The target is a DUF3221 domain-containing protein from Alkalibacillus.

Target sequence (residues cited without a prefix): MKKVIVFMIITVPLSGCGQSNQNVEDVQKVHEGTIVDKRERHDGTLQFLLVSNVEEEEIQDKSEEELISLAQDEDGAYYSVNDEKFDELSIGQKVEVIWNGNQEESNPPQRMADMIETISNP

Starting antibody Fv (heavy chain H: and light chain L:, each numbered sequentially): VH: EVQLQQPGPVLVKPGASVRMSCKASGYTFTSGVMNWVKQSHGKSLEWIGIIRPSRGTTKYNQKFKGKATLTVDTSSSTAYMELNSLTSEDSAVYYCTRTERSEVGFTDNMYWGQGTSVTVSS VL: DVVLTQTPLSLPVNIGDQASISCKSTKSSEDDYGDNYLDWYLQKPGQSPQLLIYLASKRYSGVPDRFSGSGSGTDFTLKISRVEAEDLGVYYCFQYLETSTFGSGTKLEIK

Modelled complex:
Amino acid sequence: MKKVIVFMIITVPLSGCGQSNQNVEDVQKVHEGTIVDKRERHDGTLQFLLVSNVEEEEIQDKSEEELISLAQDEDGAYYSVNDEKFDELSIGQKVEVIWNGNQEESNPPQRMADMIETISNP
Amino acid sequence: EVQLQQPGPVLVKPGASVRMSCKASGYTFTSGVMNWVKQSHGKSLEWIGIIRPSRGTTKYNQKFKGKATLTVDTSSSTAYMELNSLTSEDSAVYYCTRTERSEVGFTDNMYWGQGTSVTVSS
Amino acid sequence: DVVLTQTPLSLPVNIGDQASISCKSTKSSEDDYGDNYLDWYLQKPGQSPQLLIYLASKRYSGVPDRFSGSGSGTDFTLKISRVEAEDLGVYYCFQYLETSTFGSGTKLEIK
């Protein structure tokens, strides 16, 4: 599966500014994979773990630690999403995520999902 | 603009309960989380707990389990905290605060109410 | 049971001085990914707290570059390279990995 990488210019809403930069047309990055885990961090951030090139059978019965190790090996990343999208997503689902190219340097990296397109359901 | 409106000072008797509000505006109330924070003596801050308005789910600092109860009314975009069995040690300023945290190199959106001063005296 | 100990508790300074505040935690703020879940807040007199630094070292929007955060694991430092009058108040560290805990506070005040 070839990936088309398009960079998206990031917009960040700033408190007290009242404006976000809505020009996102030129920079987008694309990540295709399988949702292997969903989590809520202690601070309330909702995330899913997306891993490229894995089959649903490879994720069954794995601990969180094992899924993180898989993500480190197989082009995985955490994506933060809002409440509505988080509720719509299922483990085992294949999706294409559009993100803006900014990430934490952790491994797996943490990113914000700008758009999520379903490829297939489990 | 995001605003978190909290009521002005309240005076309550020992042994009573108090319920204070945090009315949110300027964002989608059911997206993200609301935290509550206690400040005694103007110098110390204590995290009380967090509520997710979309689900009504809560997590509490162990110190405040049984003391504080967090609820929401999504139809009025209002979060509530009730404190029971008040003693003089509960005299403090209580803040609600909203955080949308981005893990990927971005500015978090952080908003604080102005605080409600609670004085417990006979 | 996480405790965050700040030193000093009171830091008298002159305008233009460098200031340094330590935060030490009894439990690591670092997750399995290498991120440190530690914030710094400033509470100016009569105001609600405001976020300065998140994830140990990242400045919140609009925070001047004279503020910097560093450290990892259990040991963190906030530095102010040249103190201005608007920087006076109480500084708190805050850990939010597995529990949410504020530090004891450091009052920055004019000498």

All structures and effects of edits are inferred from computational predictions, not measured.

## Variant 1

H:G32D and L:Y60V leave the modelled interaction about the same. In CDR-H1, glycine makes a backbone hydrogen bond to D83, whereas aspartate only grazes it. Position L:60 has no stable contact with either side chain. The starting design remains the parent.

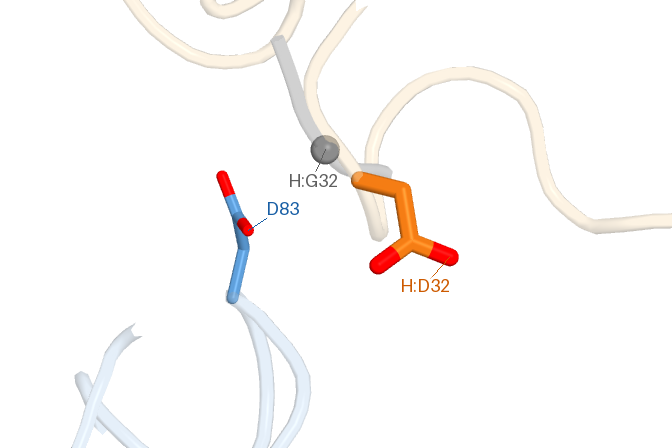
H:G32D beside D83, with the old side chain gray, the new one orange and target residues blue. Dashes in these pictures mark polar contacts in a single prediction; the text counts only contacts that most of the models share.

## Variant 2

With H:R52K and H:F106L, the modelled interaction gets much weaker. In the parent, H:R52 of CDR-H2 forms salt bridges with E40 and D83, hydrogen-bonds to the G44 backbone and rests on L46, while H:F106 meets N102. The variant cannot be placed reliably. Lysine may be unable to span the partners of arginine's broad guanidinium group, though neither edit is tested alone.

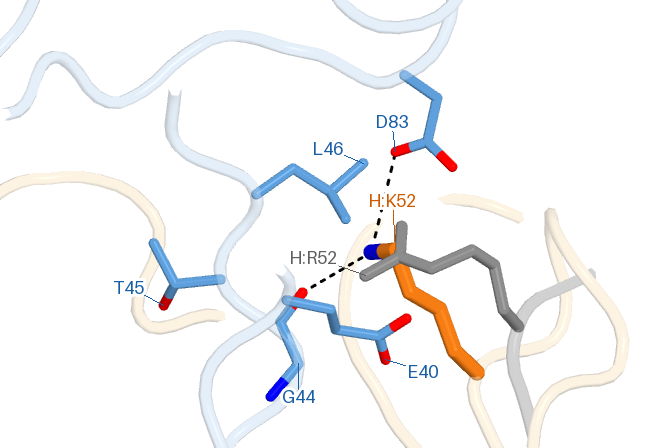
H:R52K among E40, G44, L46 and D83.

## Variant 3

The pair L:D35E and L:K58N performs much like the parent in silico and is not kept. Glutamate retains the hydrogen bond to S106, loses that to Q110 and packs against E104, while asparagine gives up a salt bridge to E104. Relief of the repulsion between L:D35 and E104 may offset these losses.

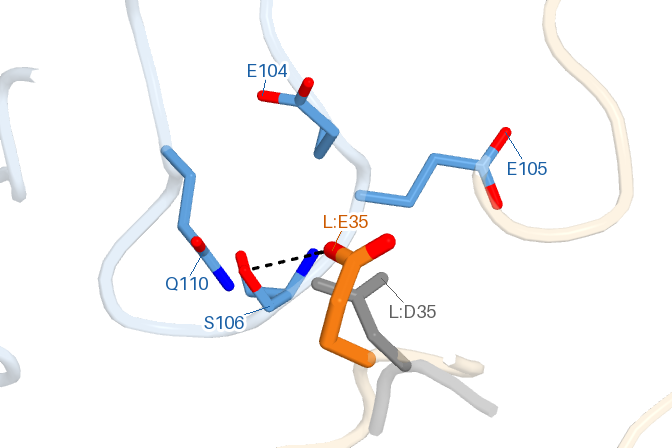
L:D35E near E104, S106 and Q110.

## Variant 4

Combining H:E103F with L:L97S makes the modelled interaction stronger, and this becomes the parent. In CDR-H3, a glutamate without a steady partner gives way to a ring lying against Q110, R111 and M112, plausibly burying more surface. Position L:97 still only brushes H42. The pose also shifts: L:D31 gains a salt bridge to R41, and L:D35 no longer crowds E104.

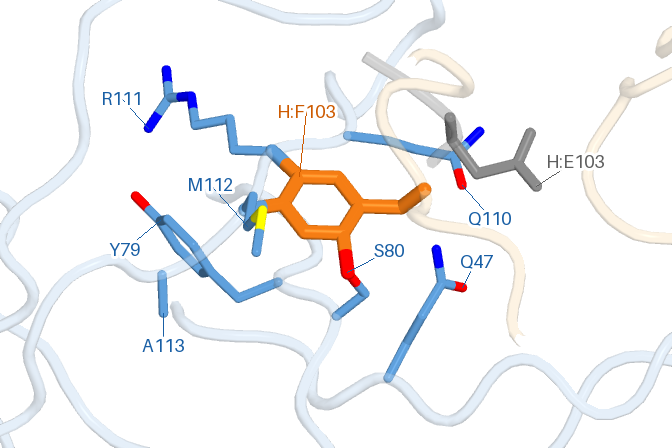
H:E103F with S80, Q110, R111 and M112.

## Variant 5

H:V104F with L:S97D underperforms in silico. Valine sits against M112, but the larger phenylalanine only skims D43, T45 and Q110, suggesting a poorer fit. L:D97 stays at the fringe of H42, and L:D35 loses its salt bridge to R41.

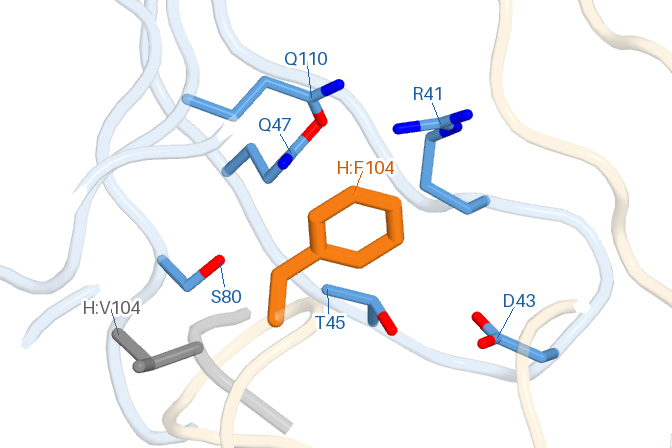
H:V104F near D43, T45 and Q110, with the parent laid onto the new pose.

## Variant 6

After H:S31T and L:S97I, the modelled interaction is far weaker. Both positions make only glancing contact before and after, near D83 and H42 respectively. Packing of H:V33 on G44 and of L:Y33 on R41 disappears, but the contacts do not readily explain so large a drop.

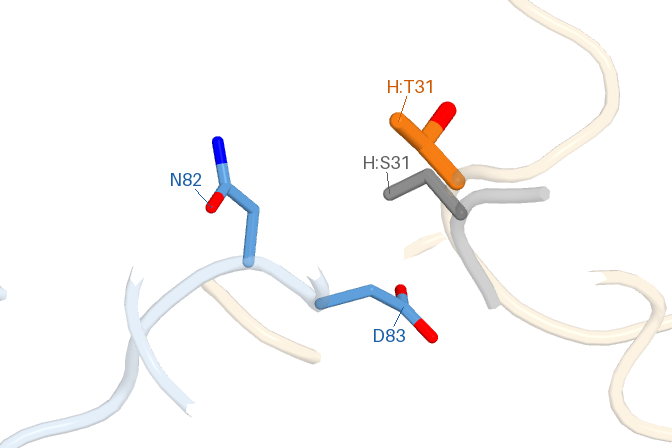
H:S31T beside N82 and D83.

## Variant 7

Together, H:S31D, H:T99A and H:F106Y weaken the modelled interaction. Aspartate packs against N82 but brings negative charge close to D83, a likely cost. Alanine loses threonine's faint contact with D43, and tyrosine scarcely reaches N102. The salt bridge from L:D31 to R41 also goes.

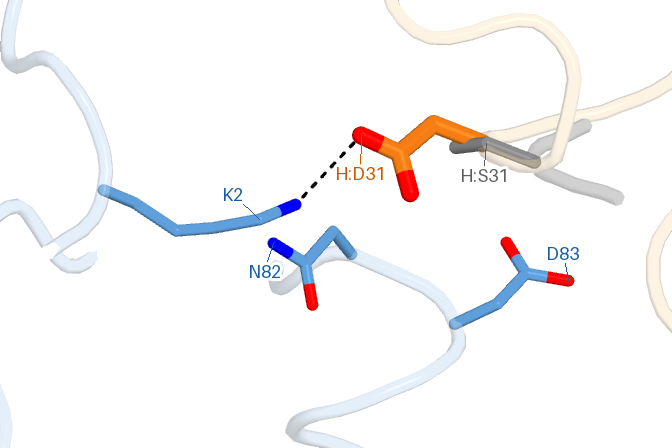
H:S31D with N82 and D83.

## Variant 8

The variant carrying H:R101K, L:Y33R and L:Y96F underperforms in silico. The pose shifts, and H:K101 pairs with E104 instead of D43 while approaching the positive R41. In CDR-L1, L:R33 loses tyrosine's hydrogen bond to E64 and lies beside R39, so both new side chains may suffer repulsion. L:F96 preserves the packing against H42 and D43.

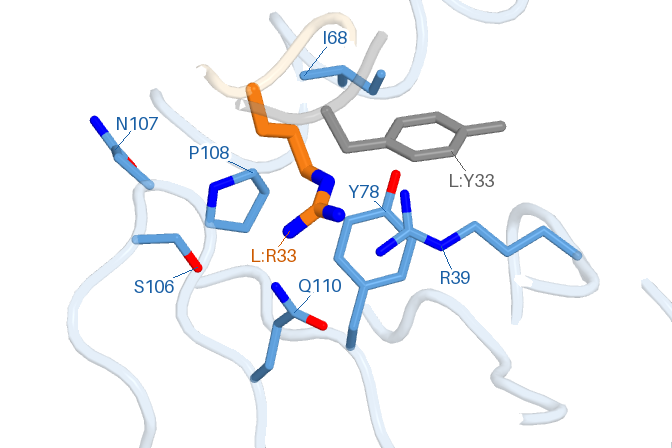
L:Y33R near R39, I68 and Y78.

## Variant 9

H:S31T and H:S102I yield a weaker modelled interaction. Isoleucine turns slight contacts with S80 and M112 into packing and adds a backbone hydrogen bond to S80, gains that do not explain the result. H:T31 remains peripheral, and L:Y33 moves from R41 to Y78. Threonine, shared with variant 6, is a possible but unproven cause.

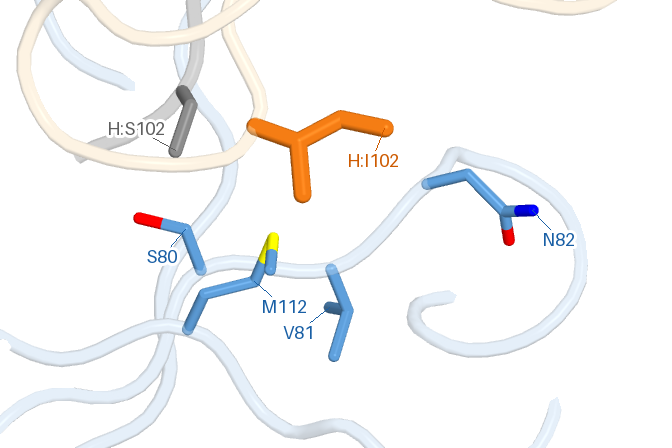
H:S102I with S80, V81, N82 and M112.

## Variant 10

With H:F106I and L:D35Y, the design underperforms in silico. Tyrosine lies against E104 and Q110 but forfeits aspartate's salt bridge to R41 and hydrogen bond to Q110. L:D31 also lets go of R41, and H:I106 hardly reaches M112. Aromatic packing seems a poor substitute for charge pairing here.

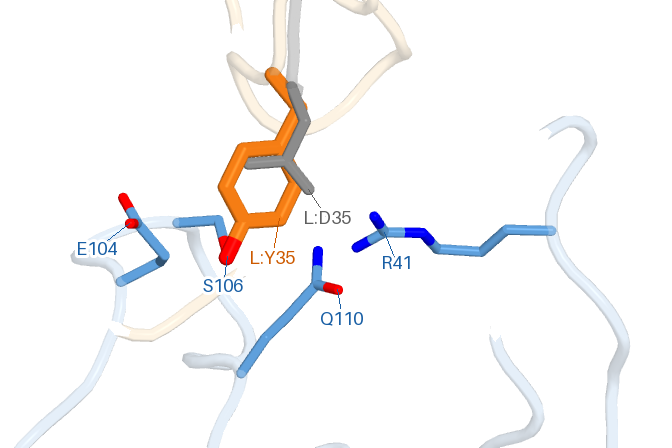
L:D35Y near R41, E104 and Q110, with the parent laid onto the new pose.

## Variant 11

H:G32Y plus L:S97A greatly weakens the modelled interaction. No dependable pose emerges, so the new contacts are unknown. A bulky ring may not fit where glycine's backbone bonds to D83, although the change beside H42 could also contribute.

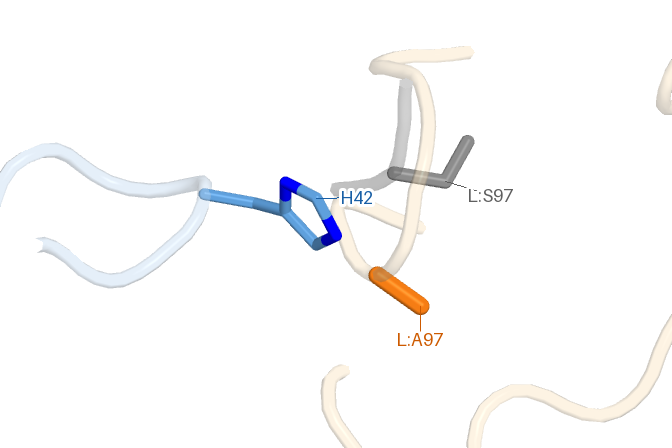
L:S97A beside H42, with the variant laid onto the parent's pose.

## Variant 12

The combination of H:S31R, H:S102L and H:F106T outperforms in silico and becomes the parent. Where serine merely brushes N82 and D83, arginine packs against N82 and forms a salt bridge with E84, apparently suiting this acidic stretch. Leucine settles against V81, N82 and M112, with a backbone hydrogen bond to S80. Position H:106 still lacks a steady partner. The individual contributions cannot be separated.

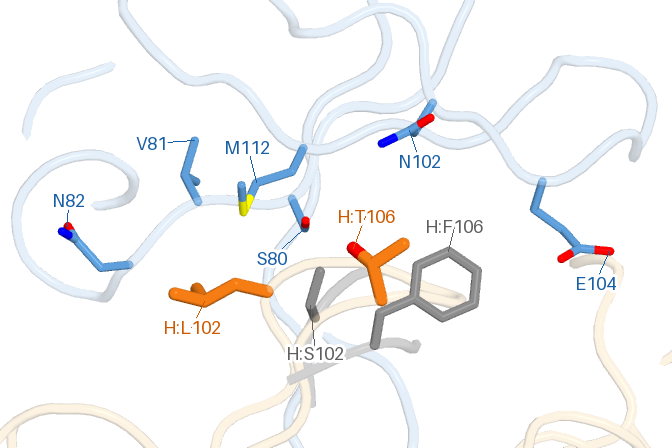
H:S102L and H:F106T with S80, V81, N82, N102 and M112.

## Variant 13

The edits H:R52K and L:S97H leave the modelled interaction much weaker. As in variant 2, the binder has no reliable placement. The repetition suggests that positive charge alone cannot maintain arginine's network with E40, G44 and D83, though histidine near H42 may add to the damage.

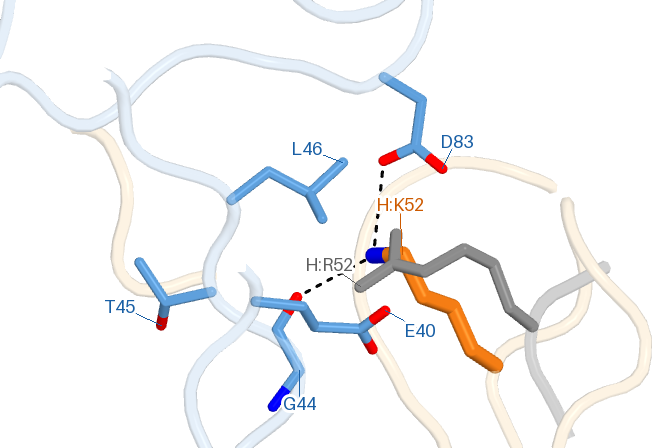
H:R52K with E40, G44, L46 and D83.

## Variant 14

A design with H:V33W, H:I50Q and H:R55L underperforms by a wide margin in silico. In the parent, H:V33 rests on G44, H:I50 grazes H42, and H:R55 lies against F86 while pairing with D87. The new pose is uncertain. Leucine cannot form that salt bridge and tryptophan may crowd G44, so either could be responsible.

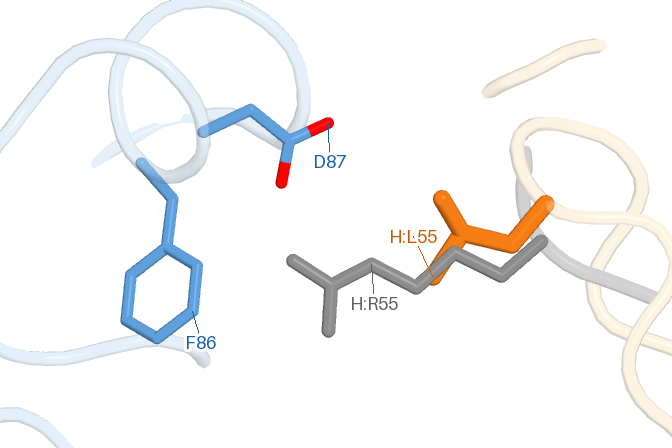
H:R55L beside F86 and D87.

## Variant 15

With H:V104P and L:Y33T, the modelled interaction gets stronger, and both edits pass into the parent. Proline exchanges valine's contact with E104 for N102, Q103 and R111, and may stiffen CDR-H3. Threonine meets Y78 and Q110 in place of tyrosine's E64 and I68. Its smaller size may let neighbouring L:D32 make its new salt bridge to R39, despite the nearby negative E64.

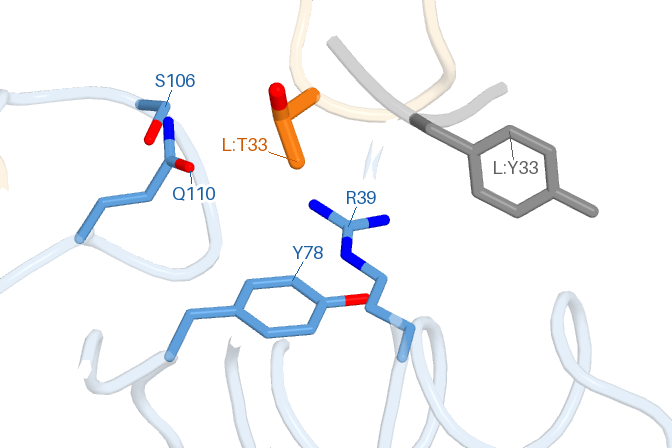
L:Y33T near R39, Y78 and Q110, with the previous parent laid onto the new pose.

## Variant 16

H:R101K, L:Y96G and L:S97T make the modelled interaction far weaker. Lysine keeps the salt bridge to D43, and position L:97 remains marginal. Glycine, however, removes the CDR-L3 ring that covers H42 and D43, which seems the likeliest cause. H:F103 also loses its backbone hydrogen bond to S80.

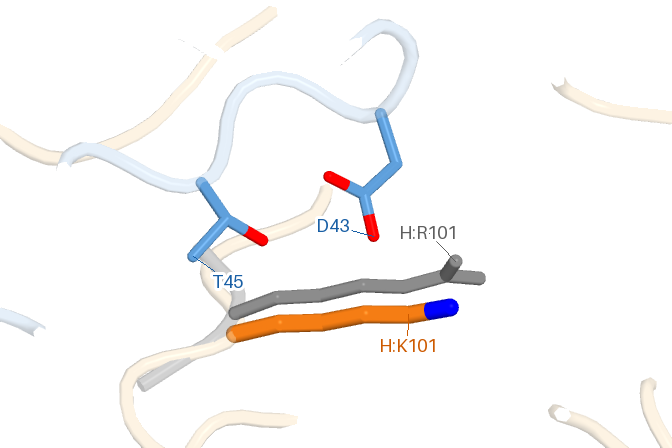
H:R101K beside D43 and T45.

## The resulting design

Variant 15 is the best design and far outperforms the start in silico. It carries H:S31R, H:S102L, H:E103F, H:V104P, H:F106T, L:Y33T and L:L97S.

Its sequence: VH: EVQLQQPGPVLVKPGASVRMSCKASGYTFTRGVMNWVKQSHGKSLEWIGIIRPSRGTTKYNQKFKGKATLTVDTSSSTAYMELNSLTSEDSAVYYCTRTERLFPGTTDNMYWGQGTSVTVSS VL: DVVLTQTPLSLPVNIGDQASISCKSTKSSEDDTGDNYLDWYLQKPGQSPQLLIYLASKRYSGVPDRFSGSGSGTDFTLKISRVEAEDLGVYYCFQYSETSTFGSGTKLEIK

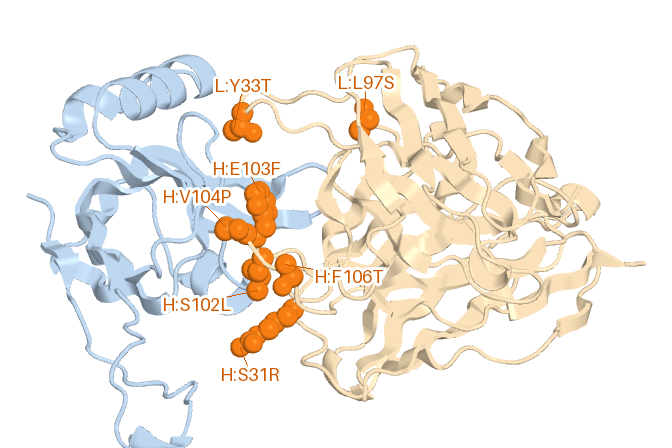
The final complex, with the target pale blue, the binder pale orange and side chains that differ from the start as orange spheres.

The predictions favor heavy-chain arginines facing the target's acids: H:R52 at E40 and D83, H:R55 at D87, H:R31 at E84 and H:R101 at D43. Light-chain aspartates supply the opposite pairing, L:D32 with R39 and L:D35 with R41. Packing comes from nonpolar H:L102, H:F103 and H:P104 across V81, N102 to E104 and Q110 to M112, from the small L:T33 at Y78, and from the rings of L:Y37 and L:Y96 over H42 and D43.

Because the edits come in groups, the cautions are inferences. The predictions disfavor lysine at H:52, aspartate or threonine at H:31, large rings at H:32, H:33 or H:104, and arginine at L:33. They favor keeping the charges at H:55 and L:35, a ring at L:96, and serine at L:97, since every variant replacing that serine underperforms in silico.